# Mutating an antibody Fv against a Bifiguratus adelaidae protein

The target was a bacterial transcription activator effector binding domain-containing protein from Bifiguratus adelaidae, possibly just one domain of it.

Target sequence: MGYQIVDIPERHFLVNEVTIKDHHTSTWKPITDAAFSYLKQFADEAGVALKNETKLYPDDPSDVSLAEVRFWPGYRLADNADIRAIKSKIASTQVRPTSDLAKVDFKVVTLPKQKGAIAFHDAKVDSDGDGKSWGALWAALEGDQDWAMNSQQHLVYSMVRDGDRPEVGYDIVIPVIPKQ

Starting Fv: VH: EVQLVESGAEVKKPGASVKVSCKASGYTFITYFIHWVRQAPGQRLEWMGWINPARSKTKYSQKFQDRVTITRDTSASTAYMELSSLRSEDTAIYYCARPPPFGDDSPFWLNLGKLAYWGQGTLVTVSS VL: QSALTQPASVSGSPGQSITISCTGTSSDVEDEFSVSWFQQHPGKAPKLMLYDDSKRASGVSSRFSGSKSGNTASLTISGLQAEDEADYYCSSLTSNKAVVFGGGTKLTVL

Backbone model:
Amino acid sequence: MGYQIVDIPERHFLVNEVTIKDHHTSTWKPITDAAFSYLKQFADEAGVALKNETKLYPDDPSDVSLAEVRFWPGYRLADNADIRAIKSKIASTQVRPTSDLAKVDFKVVTLPKQKGAIAFHDAKVDSDGDGKSWGALWAALEGDQDWAMNSQQHLVYSMVRDGDRPEVGYDIVIPVIPKQ
Amino acid sequence: EVQLVESGAEVKKPGASVKVSCKASGYTFITYFIHWVRQAPGQRLEWMGWINPARSKTKYSQKFQDRVTITRDTSASTAYMELSSLRSEDTAIYYCARPPPFGDDSPFWLNLGKLAYWGQGTLVTVSS
Amino acid sequence: QSALTQPASVSGSPGQSITISCTGTSSDVEDEFSVSWFQQHPGKAPKLMLYDDSKRASGVSSRFSGSKSGNTASLTISGLQAEDEADYYCSSLTSNKAVVFGGGTKLTVL
């Protein structure tokens, strides 16, 4: 599996913040599906266009307790989206949870123009999940002479490519800064 | 095939240190935490700590935190556990272990404590 | 620190079912935390049998099943066989990401 260091434009994401208290792996997918479902309900009711499906991981699990680890399922917003209007619609649009599995906790996350280490996770080949792909990317980045992850802000993410479904595969992204 | 192969048995005197190695193969070494667990003869399993090899971050059992150091060498795909100021009570088999695979429906922190793969164990004997 | 309590020993005859309990404080075994079970034969490393309270690890016989109710997890072995004679340990991951083990249960097949 190869990787590239690329220039990433400023990106905006509409996310539903999830904090997992239940440590059973069997609850992860239902919670994730509920979180995405609420975002889709909001977008439909508020007239907000959703682009690429994403998952943002703002915490290094080594640095926080399991009760505090955050996971942000979400969607990329269009480059020209009216972010102020979307934030206003979050405040004014009621979304009714269809289950107790996830809360409605929406926000817009803006990542600046930056460089990122990007690899593709082929979900058809690795049907057991993306752990192998993440591990390979982390290993490759450790060996990179010029680039490292920002140690002060751990945020990595996945993003489904245009026209794909997550079952096909998706990009995995580690934002990078120059090595000291 | 995932394998964890530990270094050979050690005989040490009280007050010395021991460093046990755990060489990993069959997977991308830095993707998964490595745990160290010991078992004195006829006694229960005792968790000593883990290392996140990707970031070289560790957590130690409160019992061992003053004497244990867990490290790794990513180029050798090897984790190490060093226990200092050895006592006769430290006579035990020392195991390394790794969590099961994780994926997009099964993030690694939910699997962190599930020890699916184990080394063969290293007997450390502490005697005068 | 939290402790996981197991009976020191249990016994059964070939073909019978036996159950091994694992009881902890609310932070170790509650519905929010997953329990793993390990089998250990003499001189061997532990083998993961169950995780997430009731899910069998790859290659583990359906004779092994698990459940959890309140702060007590249970491992049940049905159709007991001589090869099942071993030590059995439960474990859990604490919220501070430490691993705790139960004291172990020696299973004797008579």

All structures and binding changes here came from a computational model, and none was measured. The prefixes H: and L: mark the antibody's heavy and light chains, each numbered sequentially, and unprefixed residues belong to the target.

In the starting design, CDR-H3 laid a hydrophobic stretch across the target. H:Trp109 nestled among Trp28, Tyr57, Pro61, Leu66 and Val69, while H:Leu110 met His23, Thr25 and Trp28. CDR-H1 rested on the helical surface bearing Gly131, Trp138 and Ala139, and in CDR-H2, H:Arg55 and H:Lys57 formed salt bridges with Asp60. The light chain hydrogen-bonded to His24 and Thr25 through CDR-L2 and to the Leu66 backbone through CDR-L3.

## H:p.Asn52Tyr and H:p.Asp104Lys

These mutations were evaluated together, and the predicted effect on binding was favorable. H:Asn52 had hydrogen-bonded to Ser62, whereas tyrosine leaned against Trp138. In CDR-H3, H:Lys104 gave up the aspartate's backbone hydrogen bond to Trp28 and hovered near Asp128, where positive charge may be welcome. H:Ala54 gained contact with Gly135, and the framework's H:Arg72 lost its salt bridge to Glu142. Neither mutation could be credited alone, and both were carried forward.

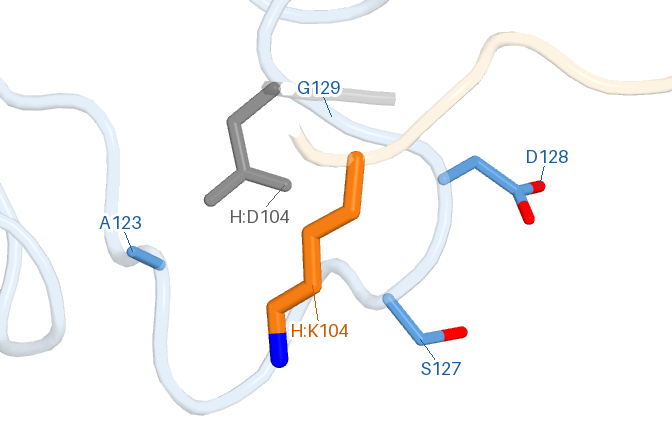
H:p.Asp104Lys near Ser127, Asp128 and Gly129, with the old side chain gray, the new one orange and target residues blue. The close-ups each come from a single predicted structure, whose polar contacts are dashed; the discussion ignores those that don't recur across predictions.

## H:p.Tyr32Arg and L:p.Ser95Trp

If these mutations were made, binding would probably be severely compromised. H:Tyr32 in CDR-H1 had grazed Asp128, and L:Ser95 had shared a backbone hydrogen bond with Leu66. The mutant could not be placed reliably on the target, so the structural cause remained uncertain. Both were dropped.

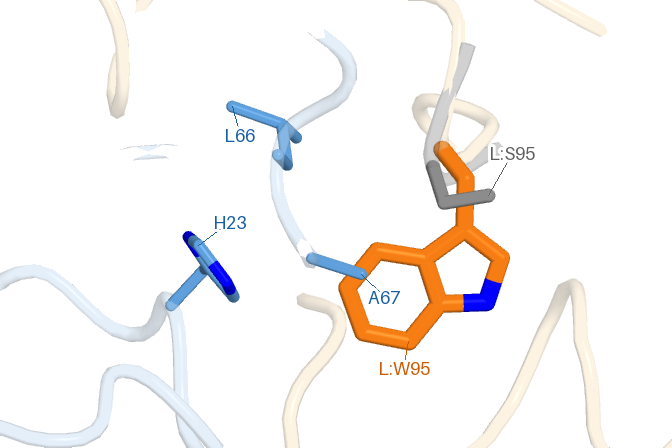
L:p.Ser95Trp with His23, Leu66 and Ala67.

## L:p.Glu32Phe

The predicted binding call for this CDR-L1 mutation was a gain. Glutamate had rested against Lys21 and Asp22, while phenylalanine found no consistent partner. The contacts did not explain the gain, although removing an acid beside Asp22 may have relieved repulsion. This mutant became the best design so far.

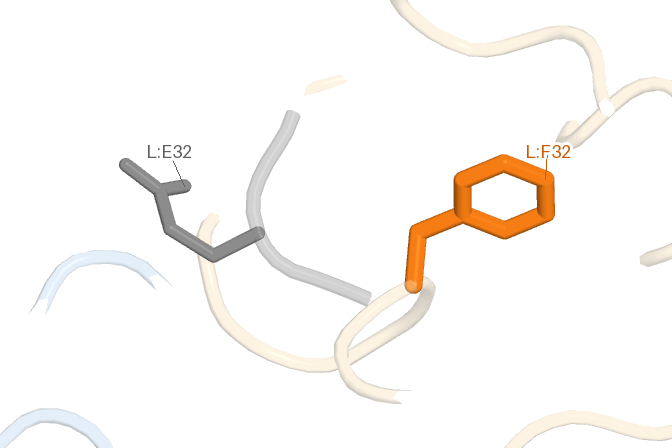
L:p.Glu32Phe, with no target residue close enough to be drawn.

## H:p.Phe102Lys and H:p.Leu110Asp

This CDR-H3 pair appeared, in the model, to impair binding greatly. H:Lys102 kept phenylalanine's contact with Gly131 and added a salt bridge to Asp130. H:Asp110 hydrogen-bonded to Trp28, replacing leucine's packing against His23 and Trp28. Burying a charge means stripping away its water, a cost these new bonds may not have repaid. Neither mutation was kept.

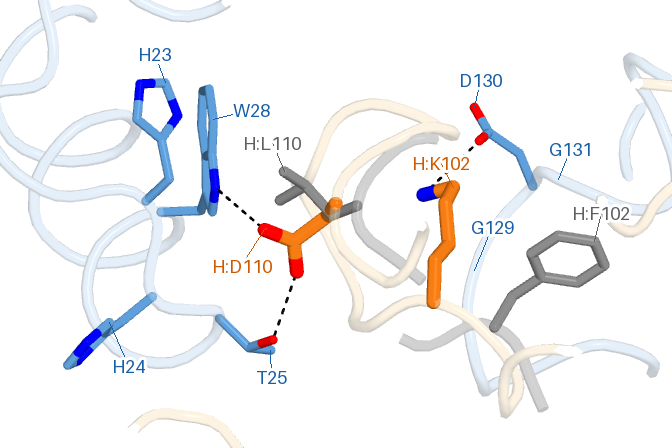
H:p.Phe102Lys and H:p.Leu110Asp with His23, Trp28, Asp130 and Gly131.

## H:p.Asp105Leu and L:p.Phe33Leu

Evaluated for binding, this pair drew an unfavorable prediction. H:Asp105 had lain loosely near Lys29 and Lys55, while leucine reached Tyr170 and made backbone hydrogen bonds with Trp28 and Lys55. In CDR-L1, L:Leu33 lost phenylalanine's backbone hydrogen bond to His24. Either that loss or removing an acid near the lysines could have been responsible, and both mutations were discarded.

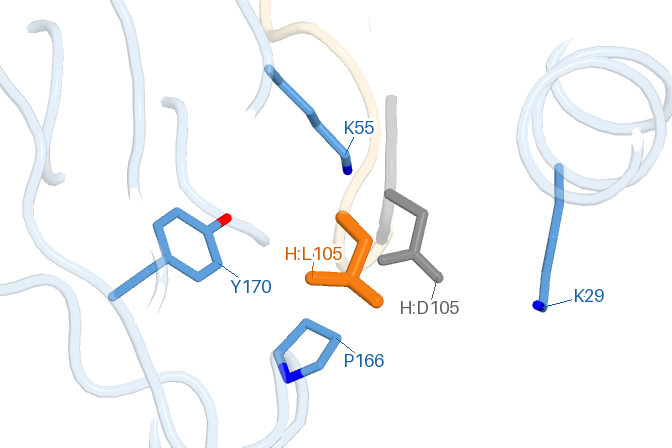
H:p.Asp105Leu with Lys29, Lys55 and Tyr170.

## H:p.Ala54Leu

With this CDR-H2 mutation, binding would probably be compromised. Alanine had fitted against Gly135, whereas leucine reached Trp138 and Glu142 and the pose shifted. Despite some new contacts elsewhere, H:Tyr52 and H:Arg55 left Trp138, and H:Thr31 left Lys132. Glycine lets a partner approach a helix closely, so the larger side chain probably pushed its neighbors out of place. Alanine stayed.

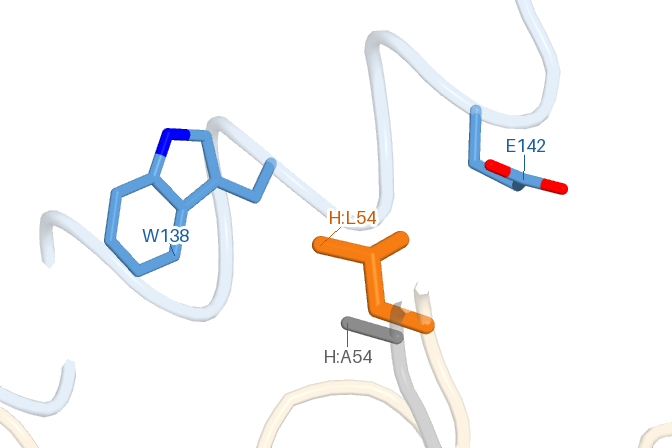
H:p.Ala54Leu with Trp138 and Glu142.

## H:p.Tyr32Ile and H:p.Gly103Arg

The computed binding call for this pair was a large loss. H:Ile32 lacked tyrosine's faint contact with Lys132, and H:Arg103, like glycine, only skirted Asp128 and Gly129. H:Asp105 gained a salt bridge to Lys29, but L:Asp52 lost its hydrogen bond to the Thr25 backbone. These modest changes did not fully explain the drop, and the mutant was set aside.

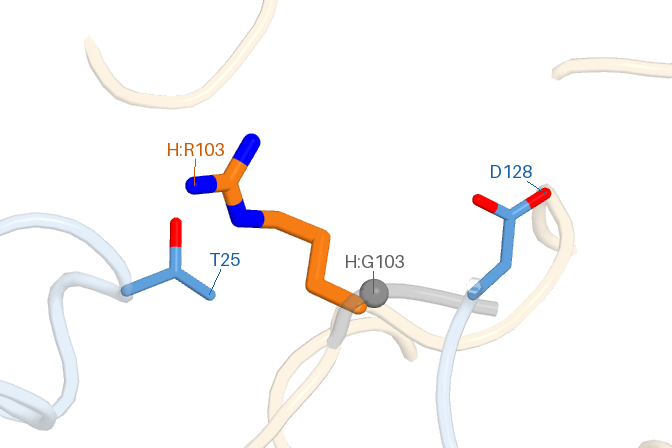
H:p.Gly103Arg with Thr25 and Asp128.

## H:p.Phe102Arg and L:p.Ser95Val

Together these appeared to impair predicted binding. L:Val95 preserved the backbone hydrogen bond to Leu66. H:Arg102 traded phenylalanine's packing against Gly131 for a salt bridge to Asp130 and a backbone hydrogen bond with Asp128. As with lysine here, pairing with Asp130 did not yield a better mutant, though both tests included another mutation. Neither change was retained.

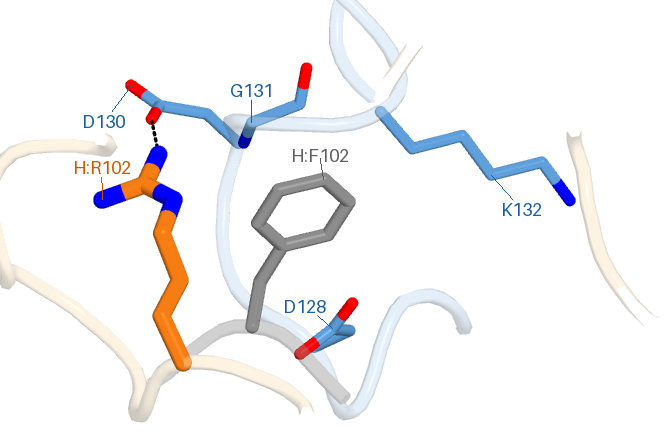
H:p.Phe102Arg with Asp128, Asp130, Gly131 and Lys132.

## H:p.Lys104Glu

This charge reversal was evaluated alone, and the binding prediction was unfavorable. Both side chains merely brushed Ser127, Asp128 and Gly129, and H:Phe108 even gained contact with Pro61. Charges act at a distance, so repulsion from Asp128 was a plausible cause, consistent with the earlier gain when aspartate was replaced. Lysine remained.

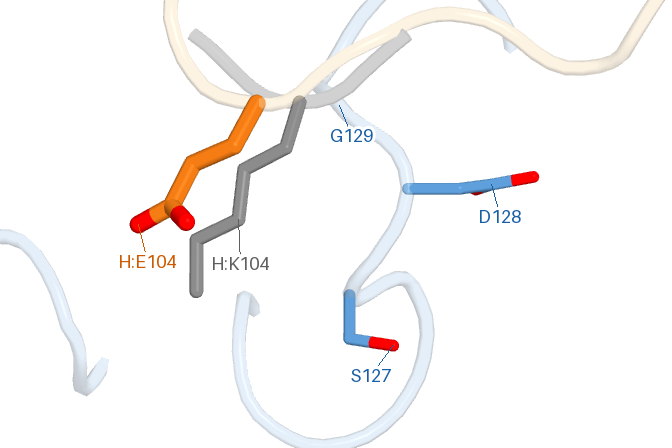
H:p.Lys104Glu with Ser127, Asp128 and Gly129.

## H:p.Ile30Val and H:p.Ser106Val

If both valines were introduced, binding would probably be improved. In CDR-H1, H:Val30 kept isoleucine's contact with Ala139. In CDR-H3, serine had been only loosely near Thr25 and Trp28, whereas H:Val106 settled against both. Added nonpolar packing was the likelier explanation, but it was not isolated. Both mutations joined the best design so far.

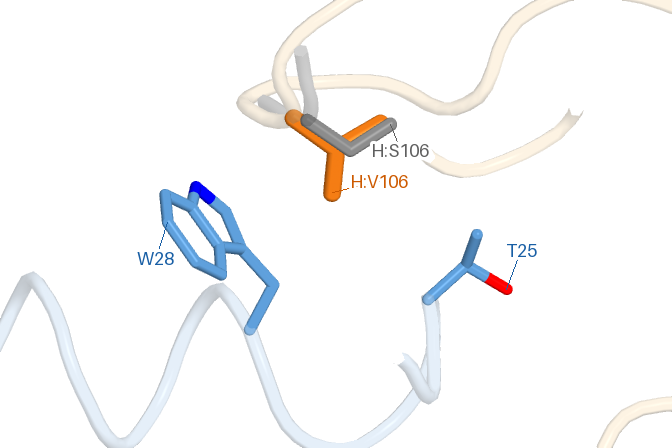
H:p.Ser106Val with Thr25 and Trp28.

## H:p.Gly103Glu

The modelled binding call for this mutation was a gain. Glycine had made only glancing contact with Asp128 and Gly129. Glutamate lay against Thr25 and hydrogen-bonded to it, while its backbone bonded to that of Asp128. Bridging these sites, which arginine had not done, apparently outweighed H:Tyr52 and H:Phe108 slipping off Trp138. The mutation was carried forward.

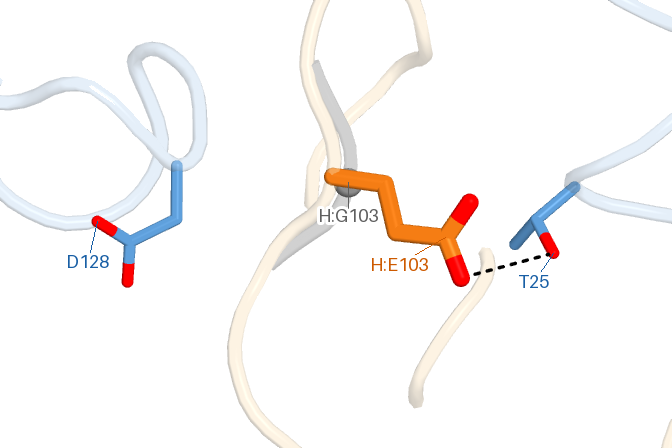
H:p.Gly103Glu with Thr25 and Asp128.

## H:p.Arg55Ser and L:p.Phe33Ile

In the model, this pair appeared to impair binding. H:Arg55 had formed a salt bridge with Asp60 and lain against Trp138, while the short serine only grazed Glu142. L:Ile33 kept phenylalanine's contact with His23 but lost Ala67. Either loss could have mattered, and both mutations were left behind.

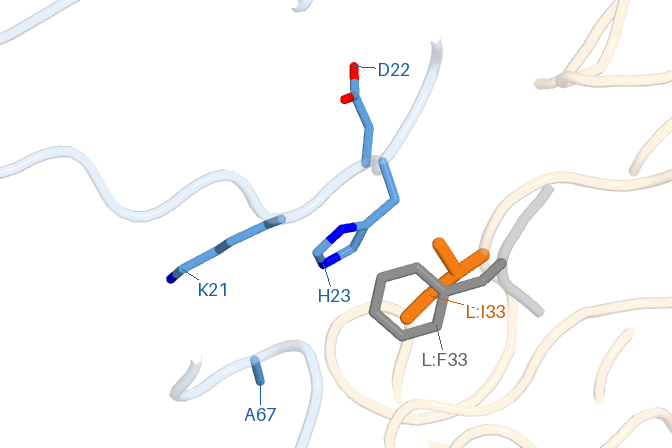
L:p.Phe33Ile with Lys21, Asp22, His23 and Ala67.

## H:p.Tyr32Leu and H:p.Lys104Ser

This mutant was evaluated for binding, and the prediction was strongly unfavorable. H:Leu32 lost tyrosine's light touch on Lys132, while H:Ser104 stayed near Asp128 without lysine's charge. H:Tyr52 and H:Phe108 regained Trp138, though the latter left Trp134. Every mutant lacking H:Tyr32 had fared far worse, suggesting that its ring supports the binding loops, although it was never changed alone. The pair was discarded.

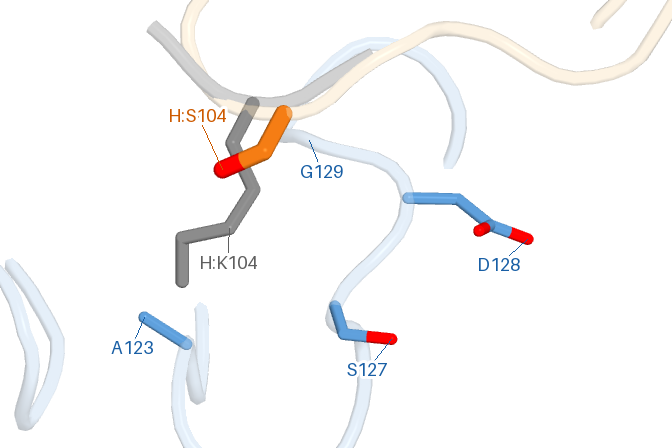
H:p.Lys104Ser with Ala123, Ser127, Asp128 and Gly129.

## H:p.Lys104Glu and H:p.Val106Ser

Were these mutations made, binding would probably be compromised. H:Glu104 again put an acid near Asp128. H:Ser106 kept valine's contact with Trp28 but lost Thr25, and hydrogen bonds to Thr25 from H:Glu103 and L:Asp52 also disappeared. Valine may have steadied that cluster, but the charge reversal had already been unfavorable alone, leaving the serine's share unclear. Neither was adopted.

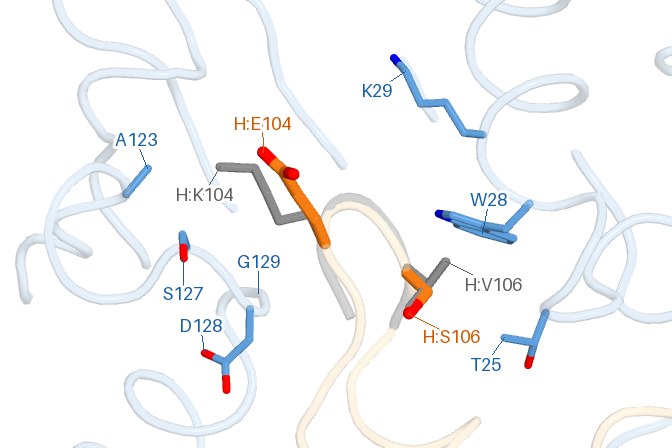
H:p.Lys104Glu and H:p.Val106Ser with Thr25, Trp28 and Asp128.

## H:p.Phe102Leu

The predicted binding call here was a loss. Phenylalanine had covered Gly131 and Lys132, while leucine met Asp128 and Gly131. Although contacts with Trp138 returned, H:Glu103 lost its backbone bond to Asp128, and H:Phe108 left Trp134. Together with the lysine and arginine mutants, this suggested that the shallow helical surface suited a flat ring, beyond simple hydrophobicity. Phenylalanine stayed.

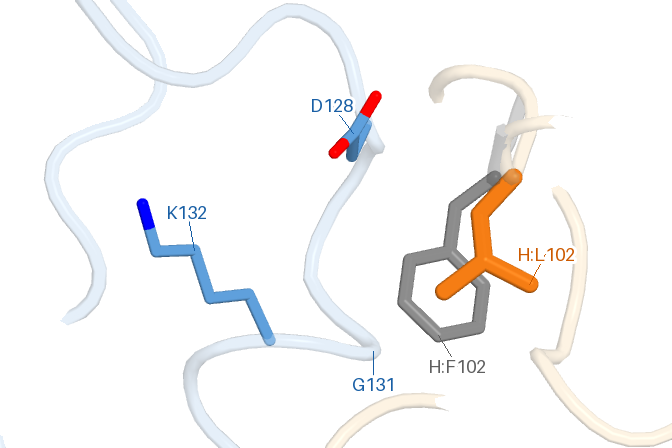
H:p.Phe102Leu with Asp128, Gly131 and Lys132.

## H:p.Tyr52Leu and L:p.Ser34Ala

These mutations appeared to impair computed binding severely. H:Tyr52 had lightly touched Trp134, Gly135 and Trp138, whereas leucine made no lasting contact. In CDR-L1, L:Ala34 remained at the edge of His24, as serine had. Tyrosine may have filled space beside the tryptophans, but such faint contacts did not account for so large a loss. Both mutations were dropped.

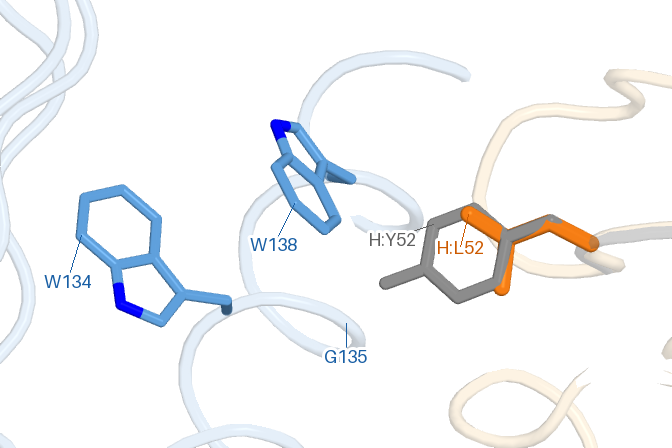
H:p.Tyr52Leu with Trp134, Gly135 and Trp138.

## H:p.Arg55His

Evaluated alone, this mutation received an unfavorable binding prediction. Histidine kept arginine's contact with Trp138 but lost the salt bridge to Asp60, and added contacts elsewhere did not compensate. Histidine is shorter and mostly uncharged at neutral pH, so, like the serine mutant, it pointed to a need for a long, positive side chain. Arginine was retained.

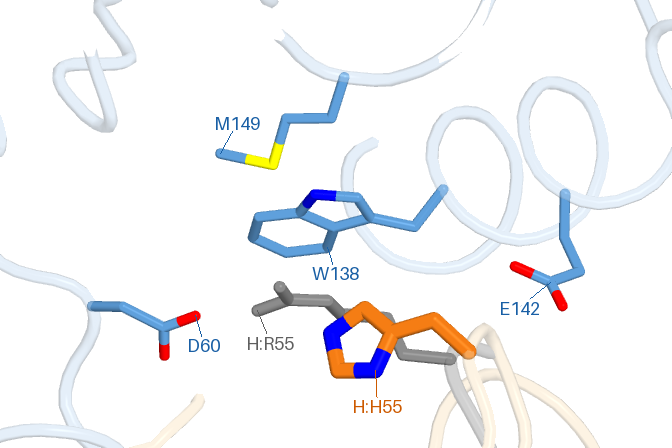
H:p.Arg55His with Asp60, Trp138, Glu142 and Met149.

## What the predictions favored

The best design overall carried H:p.Ile30Val, H:p.Asn52Tyr, H:p.Gly103Glu, H:p.Lys104 in place of the original aspartate, H:p.Ser106Val and L:p.Glu32Phe. It was predicted to bind far better than the start, with a confidently modelled interface.

Final Fv: VH: EVQLVESGAEVKKPGASVKVSCKASGYTFVTYFIHWVRQAPGQRLEWMGWIYPARSKTKYSQKFQDRVTITRDTSASTAYMELSSLRSEDTAIYYCARPPPFEKDVPFWLNLGKLAYWGQGTLVTVSS VL: QSALTQPASVSGSPGQSITISCTGTSSDVEDFFSVSWFQQHPGKAPKLMLYDDSKRASGVSSRFSGSKSGNTASLTISGLQAEDEADYYCSSLTSNKAVVFGGGTKLTVL

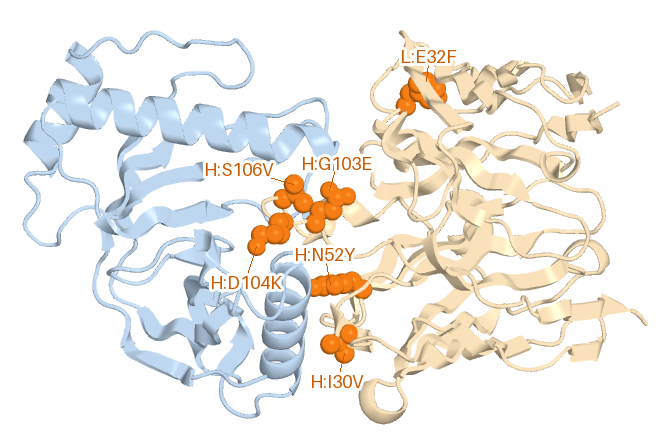
The whole final complex, with the target pale blue, the binder pale orange and side chains that differ from the start as orange spheres.

The predictions favored a nonpolar CDR-H3 core, with H:Val106, H:Pro107 and H:Leu110 around Trp28, and H:Trp109 against His23, Pro61, Leu66 and Val69. Along the helix from Gly131 to Ala139, they favored a ring at H:Phe102 and a small side chain at H:Ala54. H:Tyr32 and H:Tyr52 seemed worth keeping despite sparse contacts, on evidence from paired mutations only.

Around that core, the favored polar residues were H:Arg55 reaching Asp60, H:Lys104 near Asp128 and H:Glu103 bonding to Thr25. L:Asp52 and L:Asp53 held Thr25 and His24, and CDR-L3 bonded to the target backbone around Leu66.

The predictions argued against bulk in place of H:Ala54, an acid in place of H:Lys104, and shorter, neutral replacements for H:Arg55. Less directly, they also warned against trading the hydrophobic packing of H:Phe102 or H:Leu110 for charge, even when a new salt bridge or hydrogen bond formed.